The target is alpha-L-arabinofuranosidase B (ABFB) domain-containing protein from Lentzea.

Target sequence: MKVLAFAALLSTTVVAPVQEFSFEAEANARPVHSRSANWSAPAEEIRVGLRRSDNTIRIHAEHNGLQDYILVELSRHDGQLITAGSYDDEKVTVFGDGFVCTDDTAGFTVDRVEYNADGWTDVFAASITHTCGDQPFNAFRARVDFHR

Starting minibinder: SEEGEEEERLVEVNVEELKALLEELKREGVSGGLVPLLKHTIKTAEGGRISKVYYRILKYHTAVYRKMLAKKYARQ

Co-folded model of the target and the binder:
Amino acid sequence: MKVLAFAALLSTTVVAPVQEFSFEAEANARPVHSRSANWSAPAEEIRVGLRRSDNTIRIHAEHNGLQDYILVELSRHDGQLITAGSYDDEKVTVFGDGFVCTDDTAGFTVDRVEYNADGWTDVFAASITHTCGDQPFNAFRARVDFHR
Amino acid sequence: SEEGEEEERLVEVNVEELKALLEELKREGVSGGLVPLLKHTIKTAEGGRISKVYYRILKYHTAVYRKMLAKKYARQ
Repeated sequence: MKVLAFAALLSTTVVAPVQEFSFEAEANARPVHSRSANWSAPAEEIRVGLRRSDNTIRIHAEHNGLQDYILVELSRHDGQLITAGSYDDEKVTVFGDGFVCTDDTAGFTVDRVEYNADGWTDVFAASITHTCGDQPFNAFRARVDFHR
Repeated sequence: SEEGEEEERLVEVNVEELKALLEELKREGVSGGLVPLLKHTIKTAEGGRISKVYYRILKYHTAVYRKMLAKKYARQ
């Protein structure tokens, strides 16, 4: 075990921060619609955090400050912490331009998530699909790759 | 920076003021934008606390609404 722990430390690579948020919104998607973009630091501002009271992950992306922002919340209906895996009947809320829409049957796939002792999310890599309302072609799809 | 990580923190808000603003918006006939944002924020406020990022977004859109309202009454 000592050799394995030492080998794990030696194999650890310090990865430069990655803060990327990309999305594609269909014409009828809400509140973000009819556009796509790839946002990344430092030109854009991307943050990922955790609301501990209900284990909601918040993804906050800004392009030109609050004049152009998207906030995405992911949570599980059972209130459990989100771990790596695929989820296909959970809750995603999307905010944009002062509007909010919740999809209570949304899906997301988490490739990696790491929480720190202070409750912040150090690593979050995920793909998210969100549909506002009952229209089958109003999807908002997003990809976040976040490393501190 | 440290400022970038503070949006995970909770801030205190006066929930009764948020509810009053929501009622004002209804009286003014506002049906989009700030209305669903306020409804969501009031629903998710825990002990009068909301996330810092919600607070920033609310302040921004409330300021936009107040400017719009001031222009509306200046034309009367």

All structures and binding effects described here were predicted by computation, not measured.

## Design 1: E7M

The model suggested that E7M, in binder helix 1, raised affinity. The glutamate had formed a salt bridge with target R47, and methionine kept the packing against that arginine without the charge pair. Nonpolar contact may therefore matter more here than charge. This design became the parent.

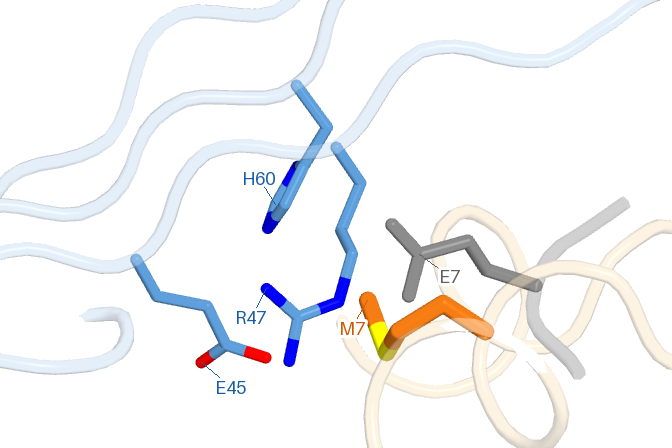
E7M near target E45, R47 and H60, with the old side chain gray, the new one orange and target residues blue. Each close-up shows one of several predicted models, with close polar atoms joined by dashes; the discussion ignores those that don't recur across predictions.

## Design 2: T44Y

With T44Y, in helix 3, predicted binding stayed about level. Threonine and tyrosine both rested against target R51, so the larger ring found no new partner. The parent kept T44.

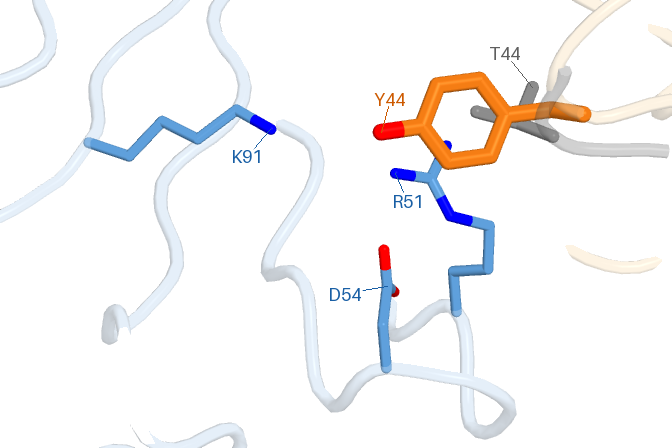
T44Y beside target R51, D54 and K91.

## Design 3: I57V

Following I57V, in helix 4, computed binding was essentially unaltered. Valine packed against target Y69 as isoleucine had, suggesting that the extra methyl group contributed little. The mutation was not carried forward.

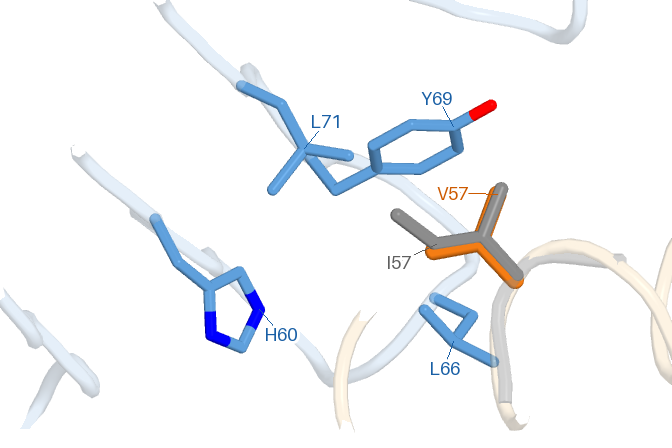
I57V among target H60, L66, Y69 and L71.

## Design 4: V53S

Placed in the parent's helix 4, V53S seemed of little consequence for predicted binding. Valine had packed against target H60 and L71, whereas serine hydrogen-bonded to target R47. The polar contact may have offset the lost packing. The parent retained V53.

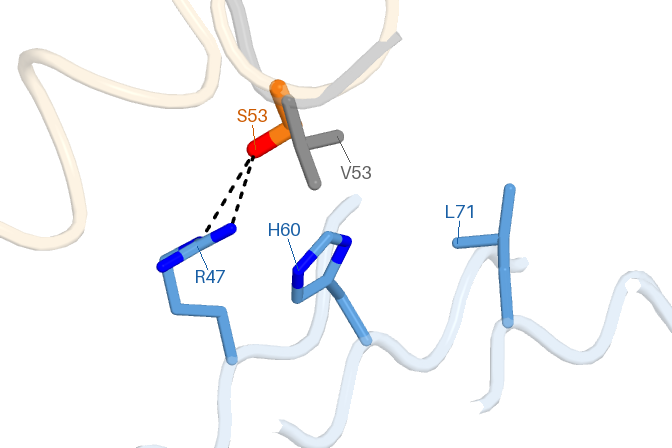
V53S with target R47, H60 and L71.

## Design 5: L37F, S51Y and Y54Q

The model suggested that L37F, S51Y and Y54Q together lowered affinity. In the parent, L37 in helix 3 lay against target F95, and S51 in strand 2 grazed target R58. Y54 in helix 4 packed against target R58, L71, E73 and F95 and hydrogen-bonded to E73.

Losing that ring was a plausible cost, but the mutant could not be placed reliably on the target, and no single mutation could be blamed. All were dropped.

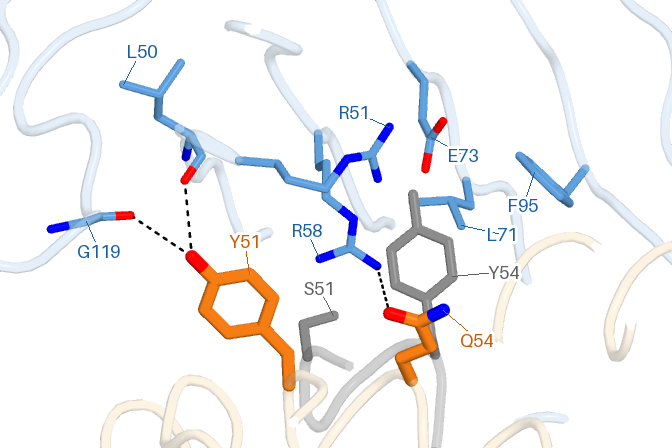
Y54Q and S51Y near target R51, R58, L71, E73 and F95.

## Design 6: P36Y, L37Y and T44W

With P36Y, L37Y and T44W, all in helix 3, predicted binding fell sharply. The original residues had touched target V100, F95 and R51, respectively. The bulky aromatic replacements may have crowded this face of the helix, though no dependable bound structure emerged to show it. The parent was unchanged.

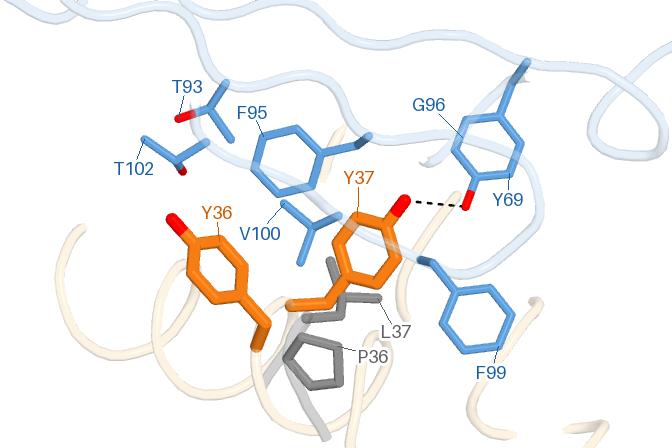
P36Y and L37Y near target F95, F99 and V100.

## Design 7: Y54F

Following Y54F, modelled binding was reduced. Removing the hydroxyl ended the hydrogen bond to target E73, and the ring kept its contact with target F95 while losing R58, L71 and E73. The hydroxyl probably helped seat the ring as well as bonding to the carboxylate. Y54 stayed.

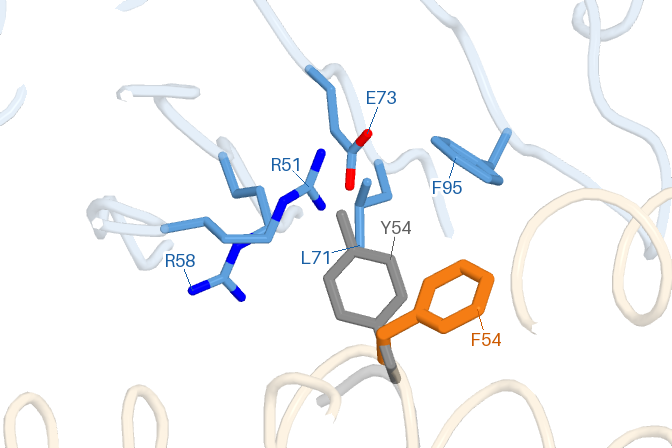
Y54F among target R58, L71, E73 and F95.

## Design 8: H61M

H61M, in helix 4, appeared strongly unfavorable to predicted binding. Histidine had packed against target Y69, D97 and G98, with hydrogen bonds to Y69 and the G98 backbone. Flexible, nonpolar methionine is a poor substitute for such a polar ring, which may explain why the model found no convincing placement for the binder. H61 was retained.

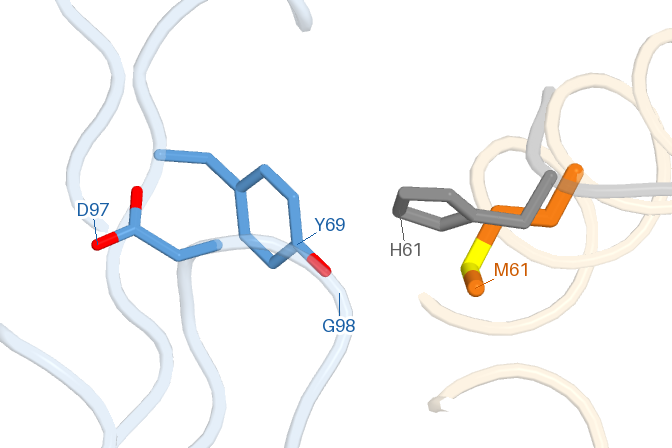
H61M beside target Y69, D97 and G98.

## Design 9: E3N

The model left affinity about where it was after E3N, in helix 1. Glutamate had packed against target R47 and formed a salt bridge with it, but also sat near the negative target E45. Asparagine made no lasting contact, so the loss of attraction and relief of repulsion may have cancelled. The mutation was not kept.

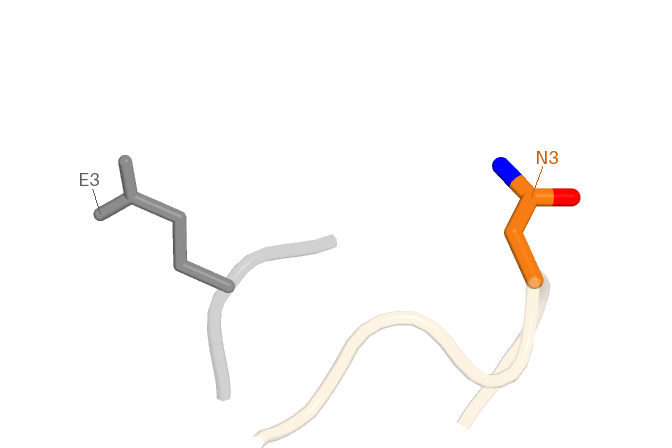
E3N, with the old binder overlaid on the new pose and no target residue near enough to draw.

## Design 10: E3Q

With E3Q, predicted binding stayed roughly put. Glutamine preserved the length of glutamate but also held no steady contact, suggesting that the link to target R47 depended on charge and brought little net benefit. The parent kept E3.

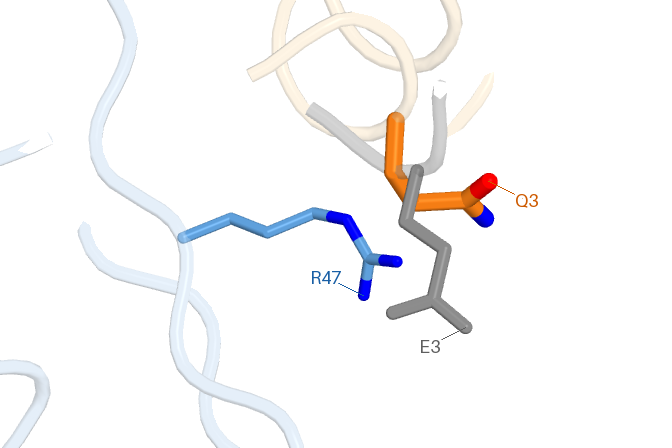
E3Q near target R47.

## Design 11: G4A, E8F and S51P

Following G4A and E8F in helix 1 and S51P in strand 2, computed binding was enhanced. Glycine had only brushed target R47, whereas alanine packed against target W120. At position 8, a salt bridge to target R58 and contact with W120 gave way to phenylalanine lying across target G49, L50, R51 and R58. Proline, like serine, scarcely reached target R58.

Binder M7 also gained packing against target V48 and G49 and a backbone hydrogen bond to R58, although binder E46 lost its hydrogen bond to target S53. A closer fit of helix 1 against the target's strands probably helped, but no mutation was tested alone. This design became the parent.

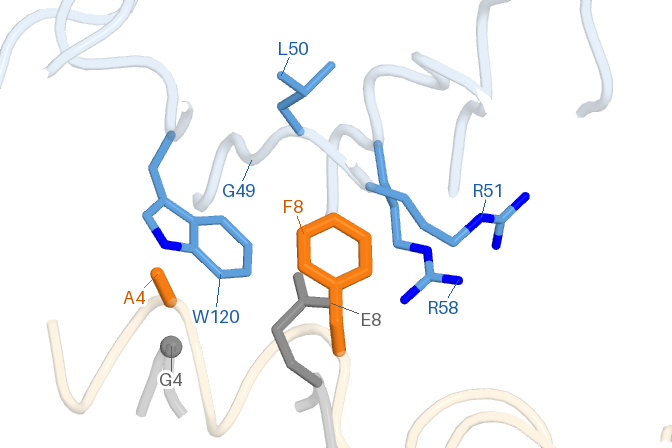
E8F and G4A near target G49, L50, R51, R58 and W120, with the old binder overlaid on the new pose.

## Design 12: P36S

In this parent, P36S seemed favorable to predicted binding. Proline had made only glancing contact with target V100, while serine hydrogen-bonded to its backbone. Neighboring binder L37 gained packing against target G98 and V100, so the small polar residue may have let helix 3 settle closer. S36 was carried forward.

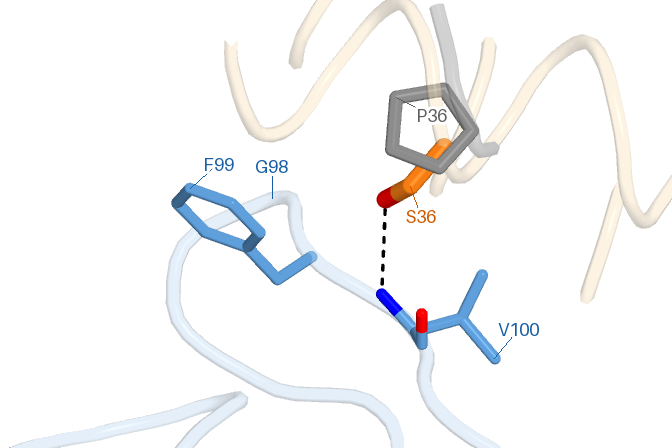
P36S beside target G98, F99 and V100.

## Design 13: A4S, S36E and L37F

The model suggested that A4S, S36E and L37F left affinity far lower. Position 4 shifted from target W120 to R47, and binder M7 lost contact with target V48 and G49. Glutamate at 36 leaned on target F99 without the hydrogen bond to V100. Phenylalanine at 37 kept target F95 and G98 but also lost V100.

Helices 1 and 3 both seemed less well seated, though the mutations' effects could not be separated. None was kept.

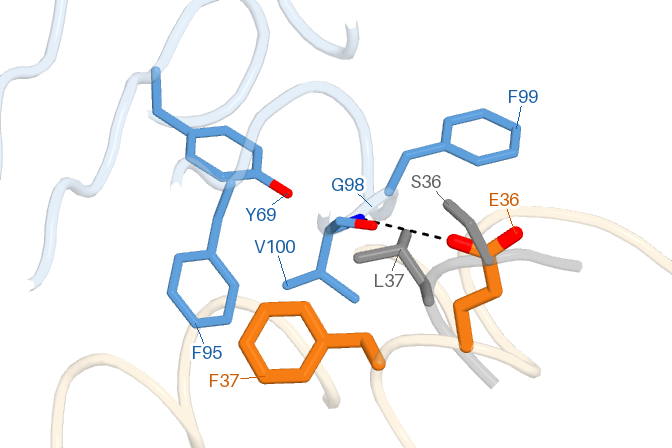
L37F and S36E near target F95, G98, F99 and V100.

## Design 14: Y54D

With Y54D, predicted binding dropped steeply. Aspartate gained a salt bridge to target R58 but gave up tyrosine's packing against target L71, E73 and F95. It also put a negative charge beside E73, where there had been a hydrogen bond. As with Y54F, the site appeared to prefer a ring and a hydrogen-bond donor together. Y54 remained.

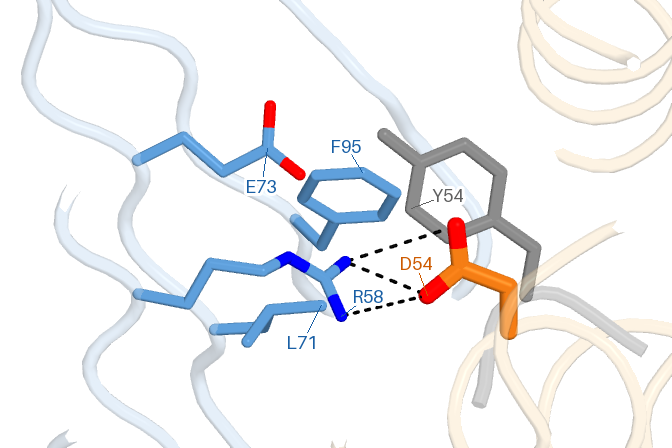
Y54D among target R58, L71, E73 and F95.

## Design 15: L25V

Following L25V, in helix 2, modelled binding was enhanced. Neither residue made sustained contact with the target, and binder H61 lost its hydrogen bond to the target G98 backbone, so the contacts did not explain the gain. This design became the parent.

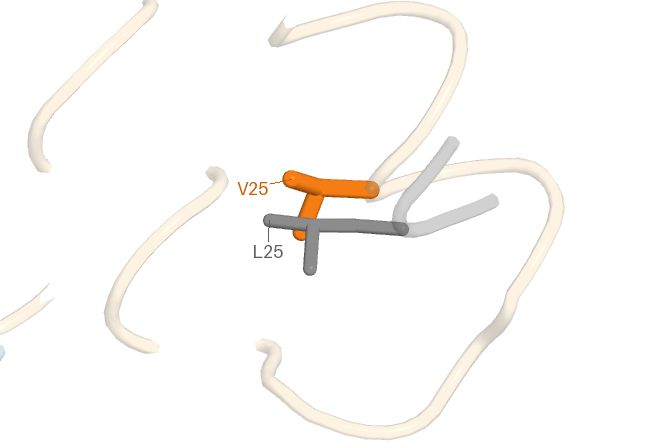
L25V, with no target residue close enough to show.

## Design 16: G33L, I57R and H61Y

Together, G33L, I57R and H61Y appeared highly unfavorable to predicted binding. In the parent, G33 in helix 3 skimmed target G98 and F99. Binder I57 and H61 both packed against target Y69, with the histidine also hydrogen-bonding to it and touching target G98.

Larger side chains, one of them charged, may have overfilled this region, but the complex was too uncertain to show a cause. The mutations were discarded.

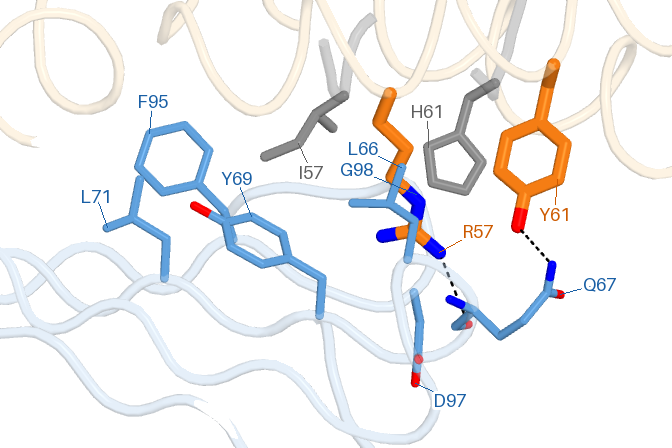
I57R and H61Y near target L66, Y69, D97 and G98.

## Design 17: R56K

The model suggested that R56K, in helix 4, left affinity about the same. Arginine had formed a salt bridge with target E62 and packed against target L66, while lysine merely grazed L66. That salt bridge apparently contributed little. The parent kept R56.

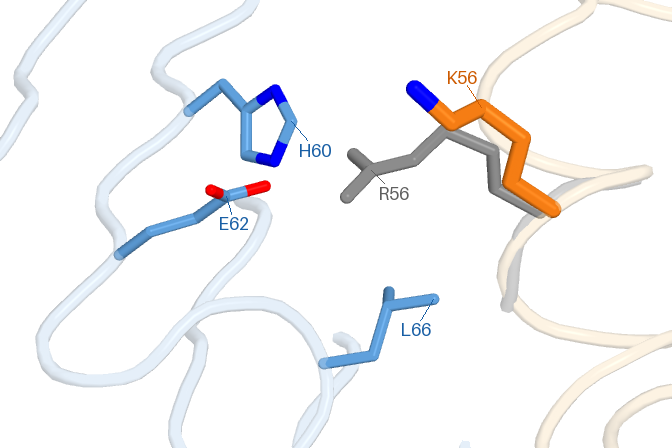
R56K beside target H60, E62 and L66.

## What the predictions favor

Design 15 was the best overall, with predicted binding far better than the start's. It carried G4A, E7M, E8F, L25V, P36S and S51P.

Final sequence: SEEAEEMFRLVEVNVEELKALLEEVKREGVSGGLVSLLKHTIKTAEGGRIPKVYYRILKYHTAVYRKMLAKKYARQ

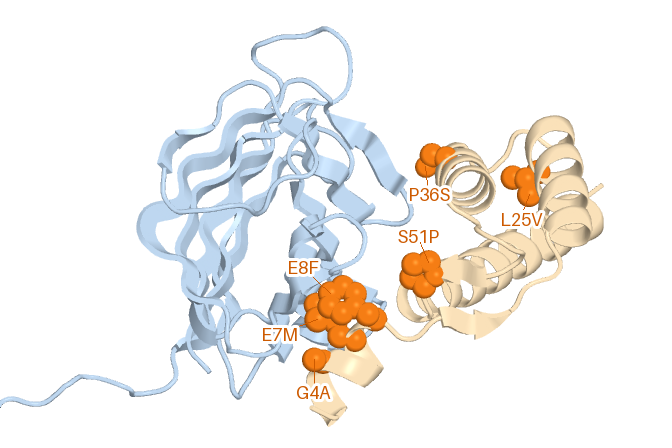
The whole final complex, with the target pale blue, the binder pale orange and side chains that differ from the start as orange spheres.

In binder helix 4, the predictions favor rings that both pack and hydrogen-bond: tyrosine at 54 against target L71, E73 and F95, and histidine at 61 against target Y69 and G98. There is more latitude nearby, where V53S, R56K and I57V were each tolerated.

In helix 1, they favor nonpolar side chains despite the target's nearby arginines. Methionine at 7 helped on its own, while alanine at 4 and phenylalanine at 8 were supported only together with proline at 51. In helix 3, they favor serine at 36, which reached the target V100 backbone, alongside the original leucine at 37. Away from the interface, they prefer valine to leucine at 25.

The predictions argue against replacing binder Y54 or H61, particularly with an acid at 54 or methionine at 61. Added bulk at binder positions 33, 36 and 37 and added charge at 36 or 57 also warrant caution, although those changes were seen only in combinations.